The target is EEF1A lysine methyltransferase 4 from snakes (Serpentes).

Target sequence: MQEAPRRQRPASNARYRERGFWDARYEQEGAEPTEWFGGLESFREQLEAELKPGDRILVLGCGNSALSYDLFQLGYTDITSIDYSAVCIASMRDRYAHCSGLHWAVMDARFLTFMDGSFDVVLEKGFLDSIMVEEKDLWNVSQEAKILLDQVLTEVARVLQPRGRFISITFAQPHFRKRHYAQRAYNWSIQHIRYGRDFHYFLYIMKKGGALSPSDLALGQSLHRRPSSSSPVCSPLQEPDCENYLFNIQL

Starting minibinder: MKELIEELFEVAREVLAAHPDWLILLKLYVRSVEDLYGYSDDPKEKEEILKEGIKQLKGLKRELERQ

Here is the predicted structure of the unmutated complex.
């Protein structure tokens, strides 16, 4: 017997516009992988140094990336991948139906349904960047973005076992990204590794149970201070917030 | 300085034109260069920020062309 339909996600999520954008993009692209910041081979050595055989791995905001599949083929056979796009998850589940060790779920990373300490590793590549795309000033991130990131990172810290690791792969520079990670509440240390042949990317490693360095602690505290309010004048770099930012420069 | 600003956006647009699926990364990267540029008070540092941004975007262009 089929049960009545459910509204399975919050209806008032401020991310409705972004969810619709990602759903439409995934429908257009189908199940074909898109690999921001390179595929696994670009950072395999750095990532595998942080993984152990048998690790329980959670991938946040998996999108249509082949990362989970590539790790599965290397022998990491306990991988759960989530995205809040039902279109994306349906496509990925269908594409990799033959891989019984890969699990796919529609889930909001702010409200994980896993128990405390369920994972050894939480991994994301490009997901947090997609959250930040609408920010006009990376030094003075909106309160909404700070709350959203804090909700995600709080859940990441919760589901990681006490010695677990959060690994974040991005182009975002330490000046801007570490401020969000370097909060005492998450109870982890922070390291980063630069990789890339011609364009530099970063692999951030947060190890639960470790301590923040004094410089990282200062960076984290700076997230809550109001930076200087002065702005550059008459600079094309001060474009209005719009989707066509790169094309709307006035010289 | 104006010539460097123009070059930064030109290279970003060249990458975008050839690789439209990189819009999000390009937007965010150029924003990060802009924000570093905007908070500096030192003209030499501003120039170095723009030159590094241009260098990185040209590197990204080469990386994507190898595919």
């Amino acid at each position: 017997m089929q049960e009545a339909p459910r509204r399975q996600r919050p209806a008032s999520n401020a991310r409705y516009r972004e969810r619709g954008f990602w759903d439409a993009r995934y429908e257009q692209e189908g199940a074909e992988p898109t690999e921001w910041f390179g595929g696994l081979e670009s950072f395999r050595e750095q990532l595998e140094a942080e993984l152990k055989p048998g690790d329980r791995i959670l991938v946040l905001g998996c999108g249509n990336s082949a990362l989970s599949y590539d790790l599965f083929q290397l022998g990491y056979t306990d991988i759960t991948s989530i995205d809040y796009s039902a279109v994306c998850i349906a496509s990925m589940r269908d594409r990799y139906a033959h891989c019984s060790g890969l699990h796919w779920a529609v889930m909001d990373a702010r409200f994980l349904t896993f128990m405390d300490g369920s994972f050894d590793v939480v991994l994301e590549k490009g997901f947090l960047d997609s959250i930040m795309v609408e920010e006009k000033d990376l030094w003075n991130v909106s309160q909404e973005a700070k709350i959203l990131l804090d909700q995600v990172l709080t859940e990441v810290a919760r589901v990681l076992q006490p010695r677990g690791r959060f690994i974040s792969i991005t182009f975002a520079q330490p000046h801007f990204r570490k401020r969000h990670y370097a909060q005492r509440a998450y109870n982890w240390s922070i390291q980063h590794i630069r990789y890339g042949r011609d364009f530099h990317y970063f692999l951030y490693i947060m190890k639960k149970g470790g301590a923040l360095s004094p410089s990282d602690l200062a960076l984290g505290q700076s997230l809550h201070r109001r930076p200087s309010s002065s702005s550059p004048v008459c600079s094309p770099l001060q474009e209005p917030d719009c989707e066509n930012y790169l094309f709307n420069i006035q010289l | 300085m104006k010539e460097l600003i123009e070059e930064l956006f030109e290279v970003a647009r060249e990458v975008l034109a050839a690789h439209p699926d990189w819009l999000i990364l390009l937007k965010l990267y150029v924003r990060s260069v802009e924000d570093l540029y905007g908070y500096s008070d030192d003209p030499k540092e501003k120039e170095e920020i723009l030159k590094e941004g241009i260098k990185q975007l040209k590197g990204l262009k080469r990386e994507l062309e190898r595919q």

All structures and binding outcomes here are computed estimates, and none has been tested by experiment.

What does F9L, in the binder's first helix, do to the starting design?

Prediction: The mutation is neutral. F9 rests against target L237, Y245, L246 and I249, while the smaller leucine keeps only L237 and I249. The ring's extra reach seems dispensable, and the starting sequence remains the working design.

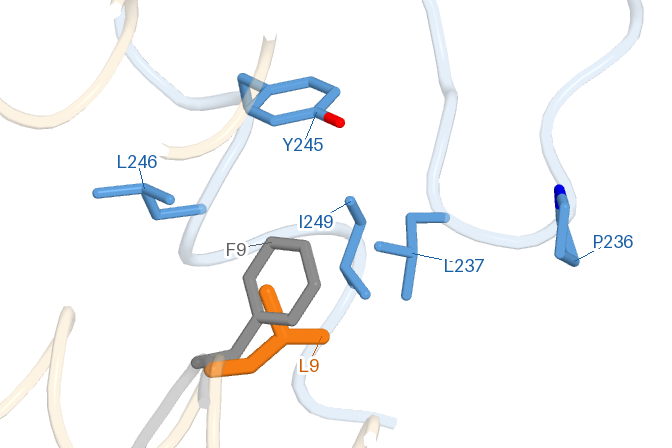
F9L, with the old side chain in gray, the new one in orange, and target P236, L237, Y245, L246 and I249 in blue. Only one of the repeated predictions is pictured each time, with dashes for its possible hydrogen bonds; the text follows the consensus of the predictions, so the two can differ.

What happens when G38N adds a side chain to the binder's second helix?

Prediction: The two designs come out about level. Glycine and asparagine both merely graze target P232, which suggests that this position contributes little to the interface. G38 stays.

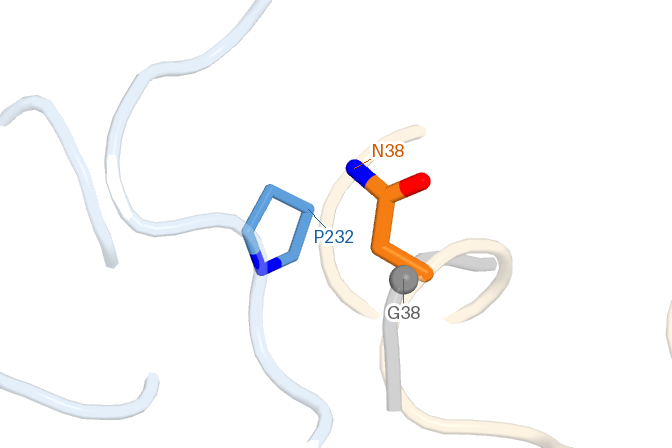
G38N beside target P232.

How does E34M, which removes a charge from the second helix, fare?

Prediction: It comes out ahead and enters the working design. E34 touches target L237 and hydrogen-bonds to Y245 and the Q238 backbone, whereas methionine has no stable partner. The binder shifts, however: its W22 and the backbone of its D21 engage target W36, and its K27 reaches target V133, while some contacts with target P236, L237 and Y245 lapse. The benefit may come from this repositioning.

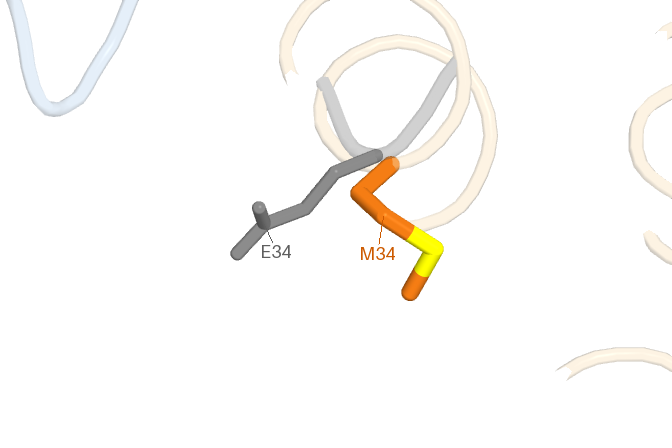
E34M, with the old binder overlaid on the new pose and no target residue near enough to draw.

Can an aromatic ring replace arginine in the second helix, as in R31Y?

Prediction: The mutation is deleterious, so R31 stays. Arginine lies against target K136 and L138 and hydrogen-bonds to the K136 backbone. Tyrosine still touches K136 but loses the bond and L138, and the pose moves. A long, flexible donor probably reaches that backbone more easily than a rigid ring does.

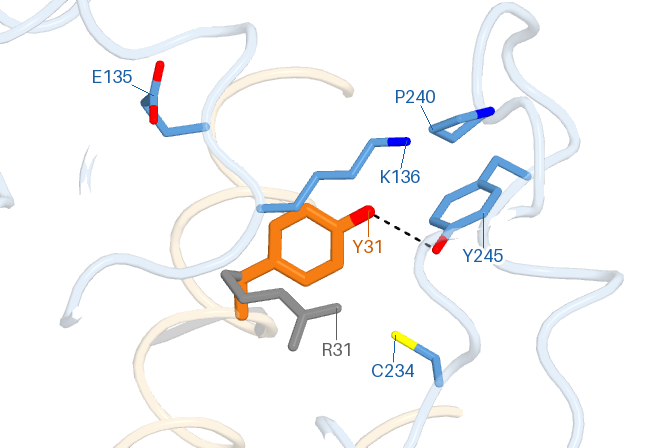
R31Y, with the old binder overlaid on the new pose, near target E135, K136, C234, P240 and Y245.

What follows when K27P puts a proline into the second helix?

Prediction: The change is beneficial and joins E34M in the working design. Lysine contacts target V133, while proline only brushes N13 and L246. The pose shifts, bringing binder W22 against target F37 and F171, and binder I24 against target R25, at the cost of contacts with target V133 and a hydrogen bond to target W36. Proline usually strains a helix, but here it may favor a placement with better aromatic packing.

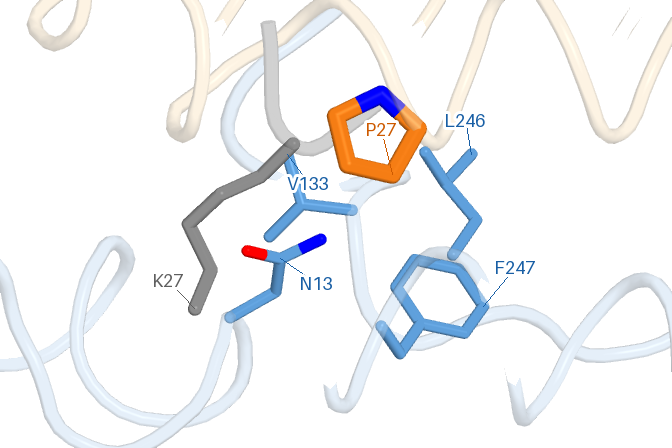
K27P near target N13, V133, L246 and F247.

Does a larger hydrophobic side chain, L36F in the second helix, make a difference?

Prediction: This round is neutral, and L36 is retained. Leucine already meets target W139, H175 and F176. Phenylalanine keeps these and adds Q173, but leucine appears to cover the patch well enough.

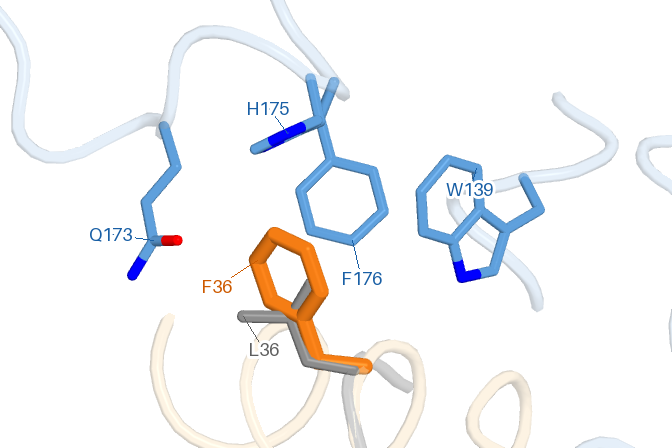
L36F with target W139, Q173, H175 and F176.

What does R13F do in the first helix?

Prediction: It comes out about even with the working design and is set aside. In the current pose R13 has no lasting contact with the target. Phenylalanine reaches target L246, apparently too peripheral a gain to matter.

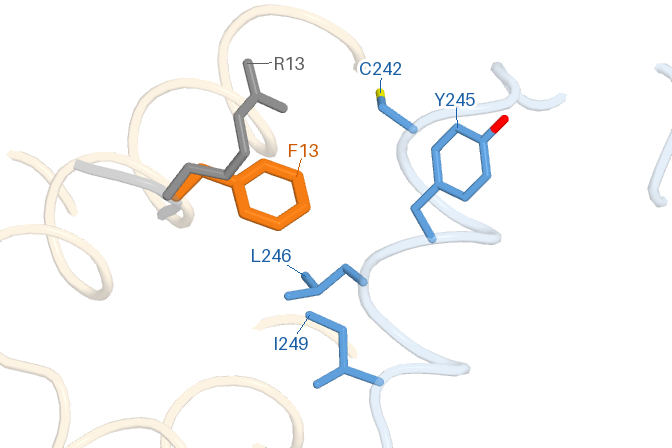
R13F near target C242, Y245, L246 and I249.

How about an aliphatic side chain at the same position, R13L?

Prediction: The effect is neutral. Neither arginine nor leucine holds on to the target, so the charge here seems to matter little. The working design keeps R13.

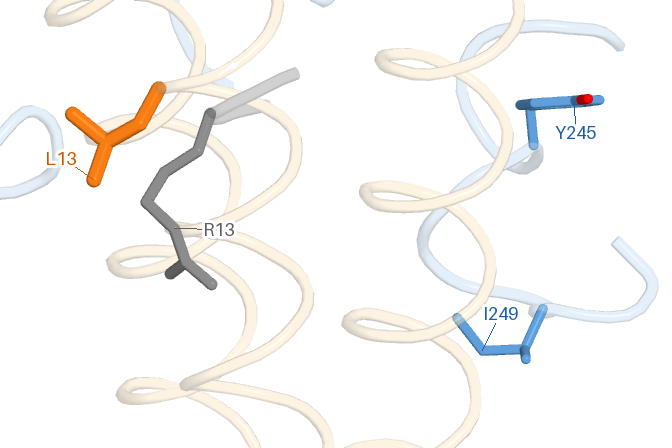
R13L near target Y245 and I249.

How does the third helix respond to Q56Y?

Prediction: The mutant comes out far behind and is dropped. Q56 lies against target F199 and H200, hydrogen-bonding to both the backbone and the side chain of H200. With tyrosine, the binder cannot be placed reliably, so its contacts are unknown. The bulky ring plausibly cannot reproduce the amide's bonds to this loop.

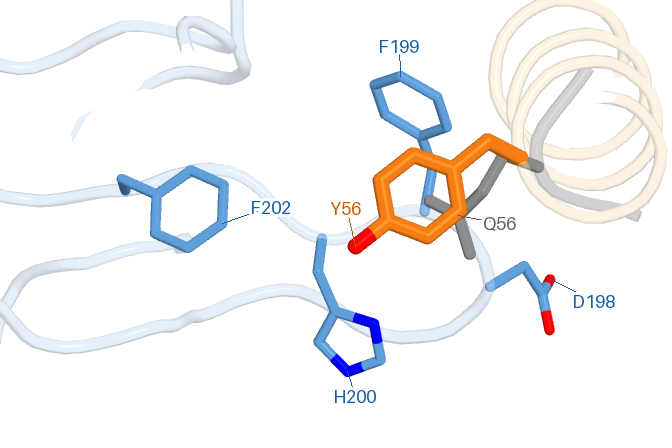
Q56Y with target D198, F199, H200 and F202.

What if Y29M trades a ring in the second helix for a flexible chain?

Prediction: The trade is strongly deleterious, and Y29 stays. Both side chains touch target F171 and F199, so their partners alone do not explain the drop. Elsewhere, binder W22, I24 and L28 lose touch with target F171, R25 and D129, respectively. The flat ring may fit its aromatic neighbors in a way that steadies the whole helix.

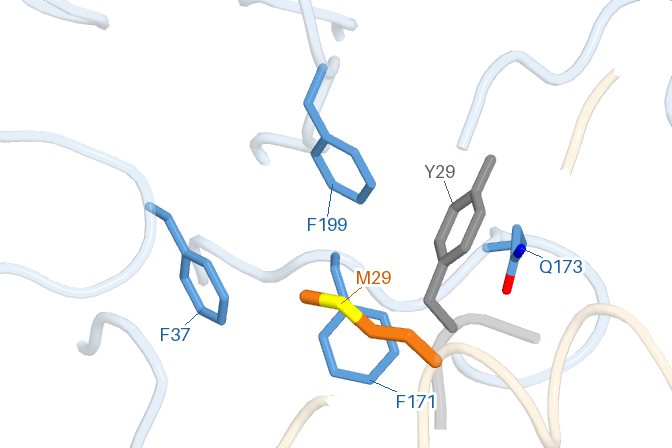
Y29M among target F37, F171, Q173 and F199.

What comes of enlarging a ring in the first helix with F9W?

Prediction: There is no clear change, so F9 remains. In the working design, phenylalanine touches only target L246, while tryptophan also reaches P240, C242 and Y245. As with F9L, the extent of contact with this end of the target seems to count for little.

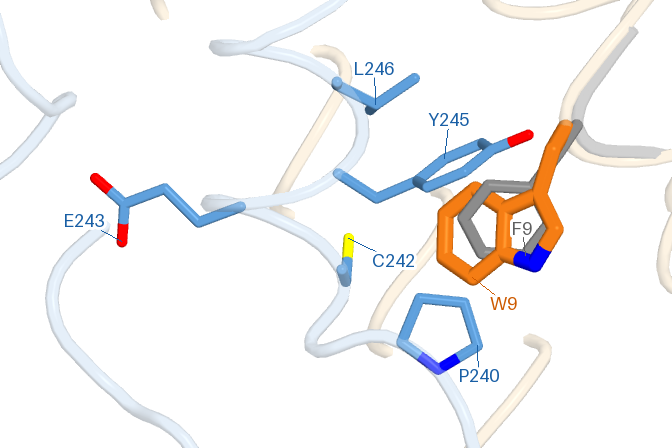
F9W with target P240, C242, E243, Y245 and L246.

Where does R13M, an unbranched nonpolar replacement in the first helix, leave the design?

Prediction: It lands neither ahead nor behind and is not carried forward. Methionine settles against target C242, Y245 and L246, where arginine has no consistent partner. Added contacts evidently need not improve predicted binding.

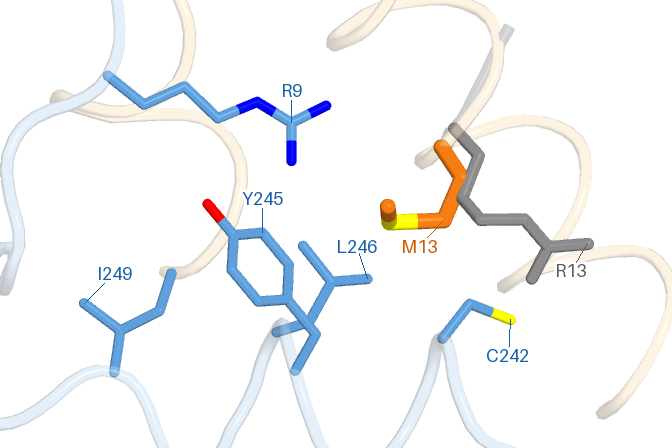
R13M near target R9, C242, Y245, L246 and I249.

Does G38M, a long side chain in place of glycine in the second helix, alter the outcome?

Prediction: The mutation is neutral, and G38 is kept. Neither residue makes a persistent contact with the target. Methionine generally suits a helix better than glycine, but no advantage shows here.

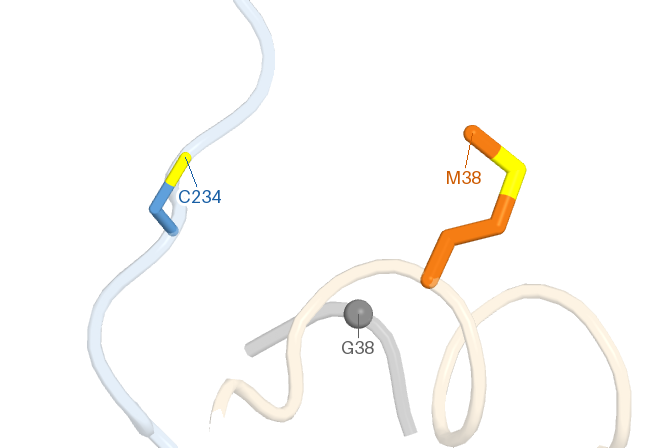
G38M near target C234.

What is the effect of D35Y in the second helix?

Prediction: It is strongly deleterious, so D35 stays. Aspartate sits near the like charge of target D137, but it also touches F176 and forms backbone-mediated hydrogen bonds with L138 and W139. Tyrosine removes the repulsion and rests on D137, W139 and F176, yet those bonds vanish, as does the one from binder R31 to target K136. This network probably matters more than relief of the charge conflict.

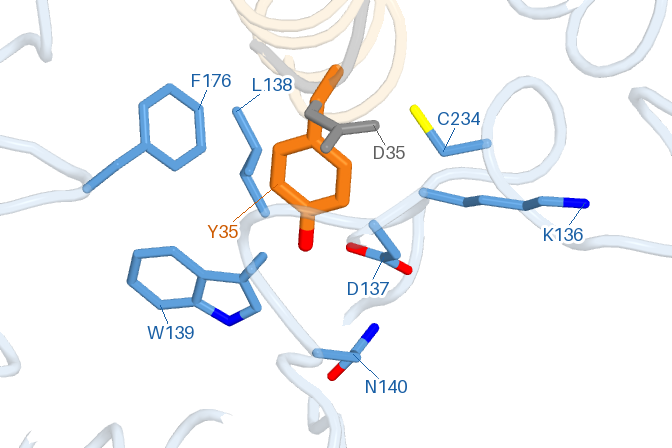
D35Y with target K136, D137, L138, W139 and F176.

How does a smaller aromatic residue, W22Y in the binder's second helix, compare?

Prediction: It comes out behind, and tryptophan is retained. Binder W22 spans target W36, F37 and F171, while tyrosine reaches only W36. The broader ring seems necessary to bridge this aromatic cluster, and the contacts lost are ones that arrive with K27P.

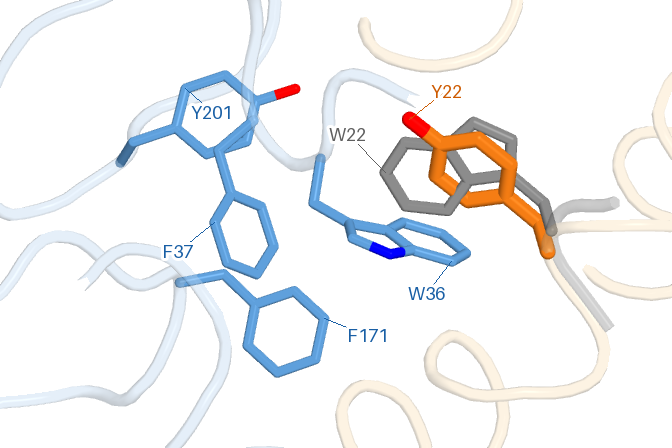
Binder W22Y with target W36, F37, F171 and Y201.

What happens when L28V shortens a side chain in the second helix?

Prediction: The mutation is deleterious and is not adopted. Leucine contacts target D129, M132, L138 and F171. Valine keeps M132 and F171 and picks up V133, but loses D129 and L138. Its shorter reach is a likely cause, and its weaker preference for helices may contribute.

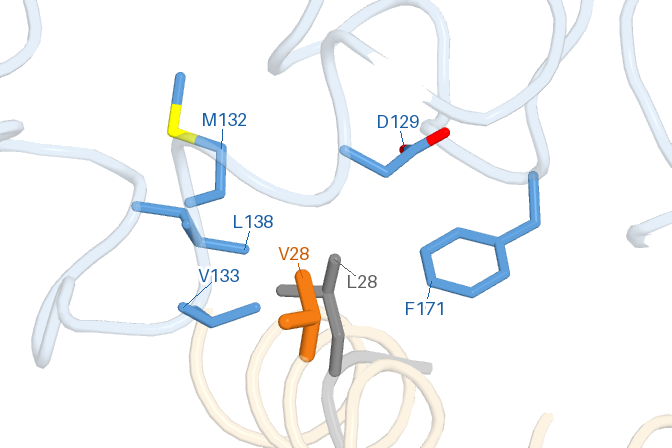
L28V among target D129, M132, V133, L138 and F171.

The best design overall is K27P/E34M, which comes out far ahead of the start in the prediction and has a confidently modeled interface.

Final sequence: MKELIEELFEVAREVLAAHPDWLILLPLYVRSVMDLYGYSDDPKEKEEILKEGIKQLKGLKRELERQ

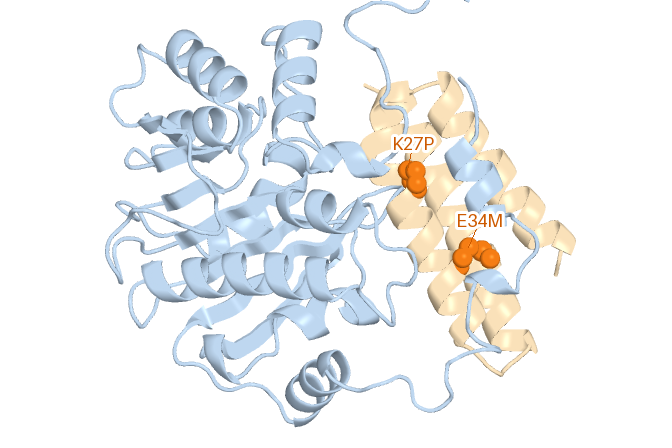
The final complex, with the target in pale blue, the binder in pale orange, and the K27P/E34M side chains as orange spheres.

The predictions favor a binder whose second helix lays large hydrophobic side chains around target F171. That means tryptophan at binder position 22 to bridge to target W36 and F37, leucine at 28 to reach target D129 and L138, and tyrosine at 29 against target F199. The smaller or more flexible replacements tried at these positions all fall behind. At binder position 36, leucine and phenylalanine serve about equally.

They also favor polar residues that hydrogen-bond to the target's loops: binder R31 and D35 along target K136 to W139, and binder Q56 at target H200. Tyrosine is predicted to be deleterious at each, especially 35 and 56, so these bonds are best not traded for aromatic bulk, even to remove a charge conflict.

Proline at binder position 27 and methionine at 34 are predicted to be beneficial despite making little direct contact, probably because they change how the second helix sits. The mutations tried at binder positions 9, 13 and 38 are predicted to be neutral, so extra contact with the target's C-terminal stretch appears to offer little compared with preserving the aromatic packing and the hydrogen bonds to its loops.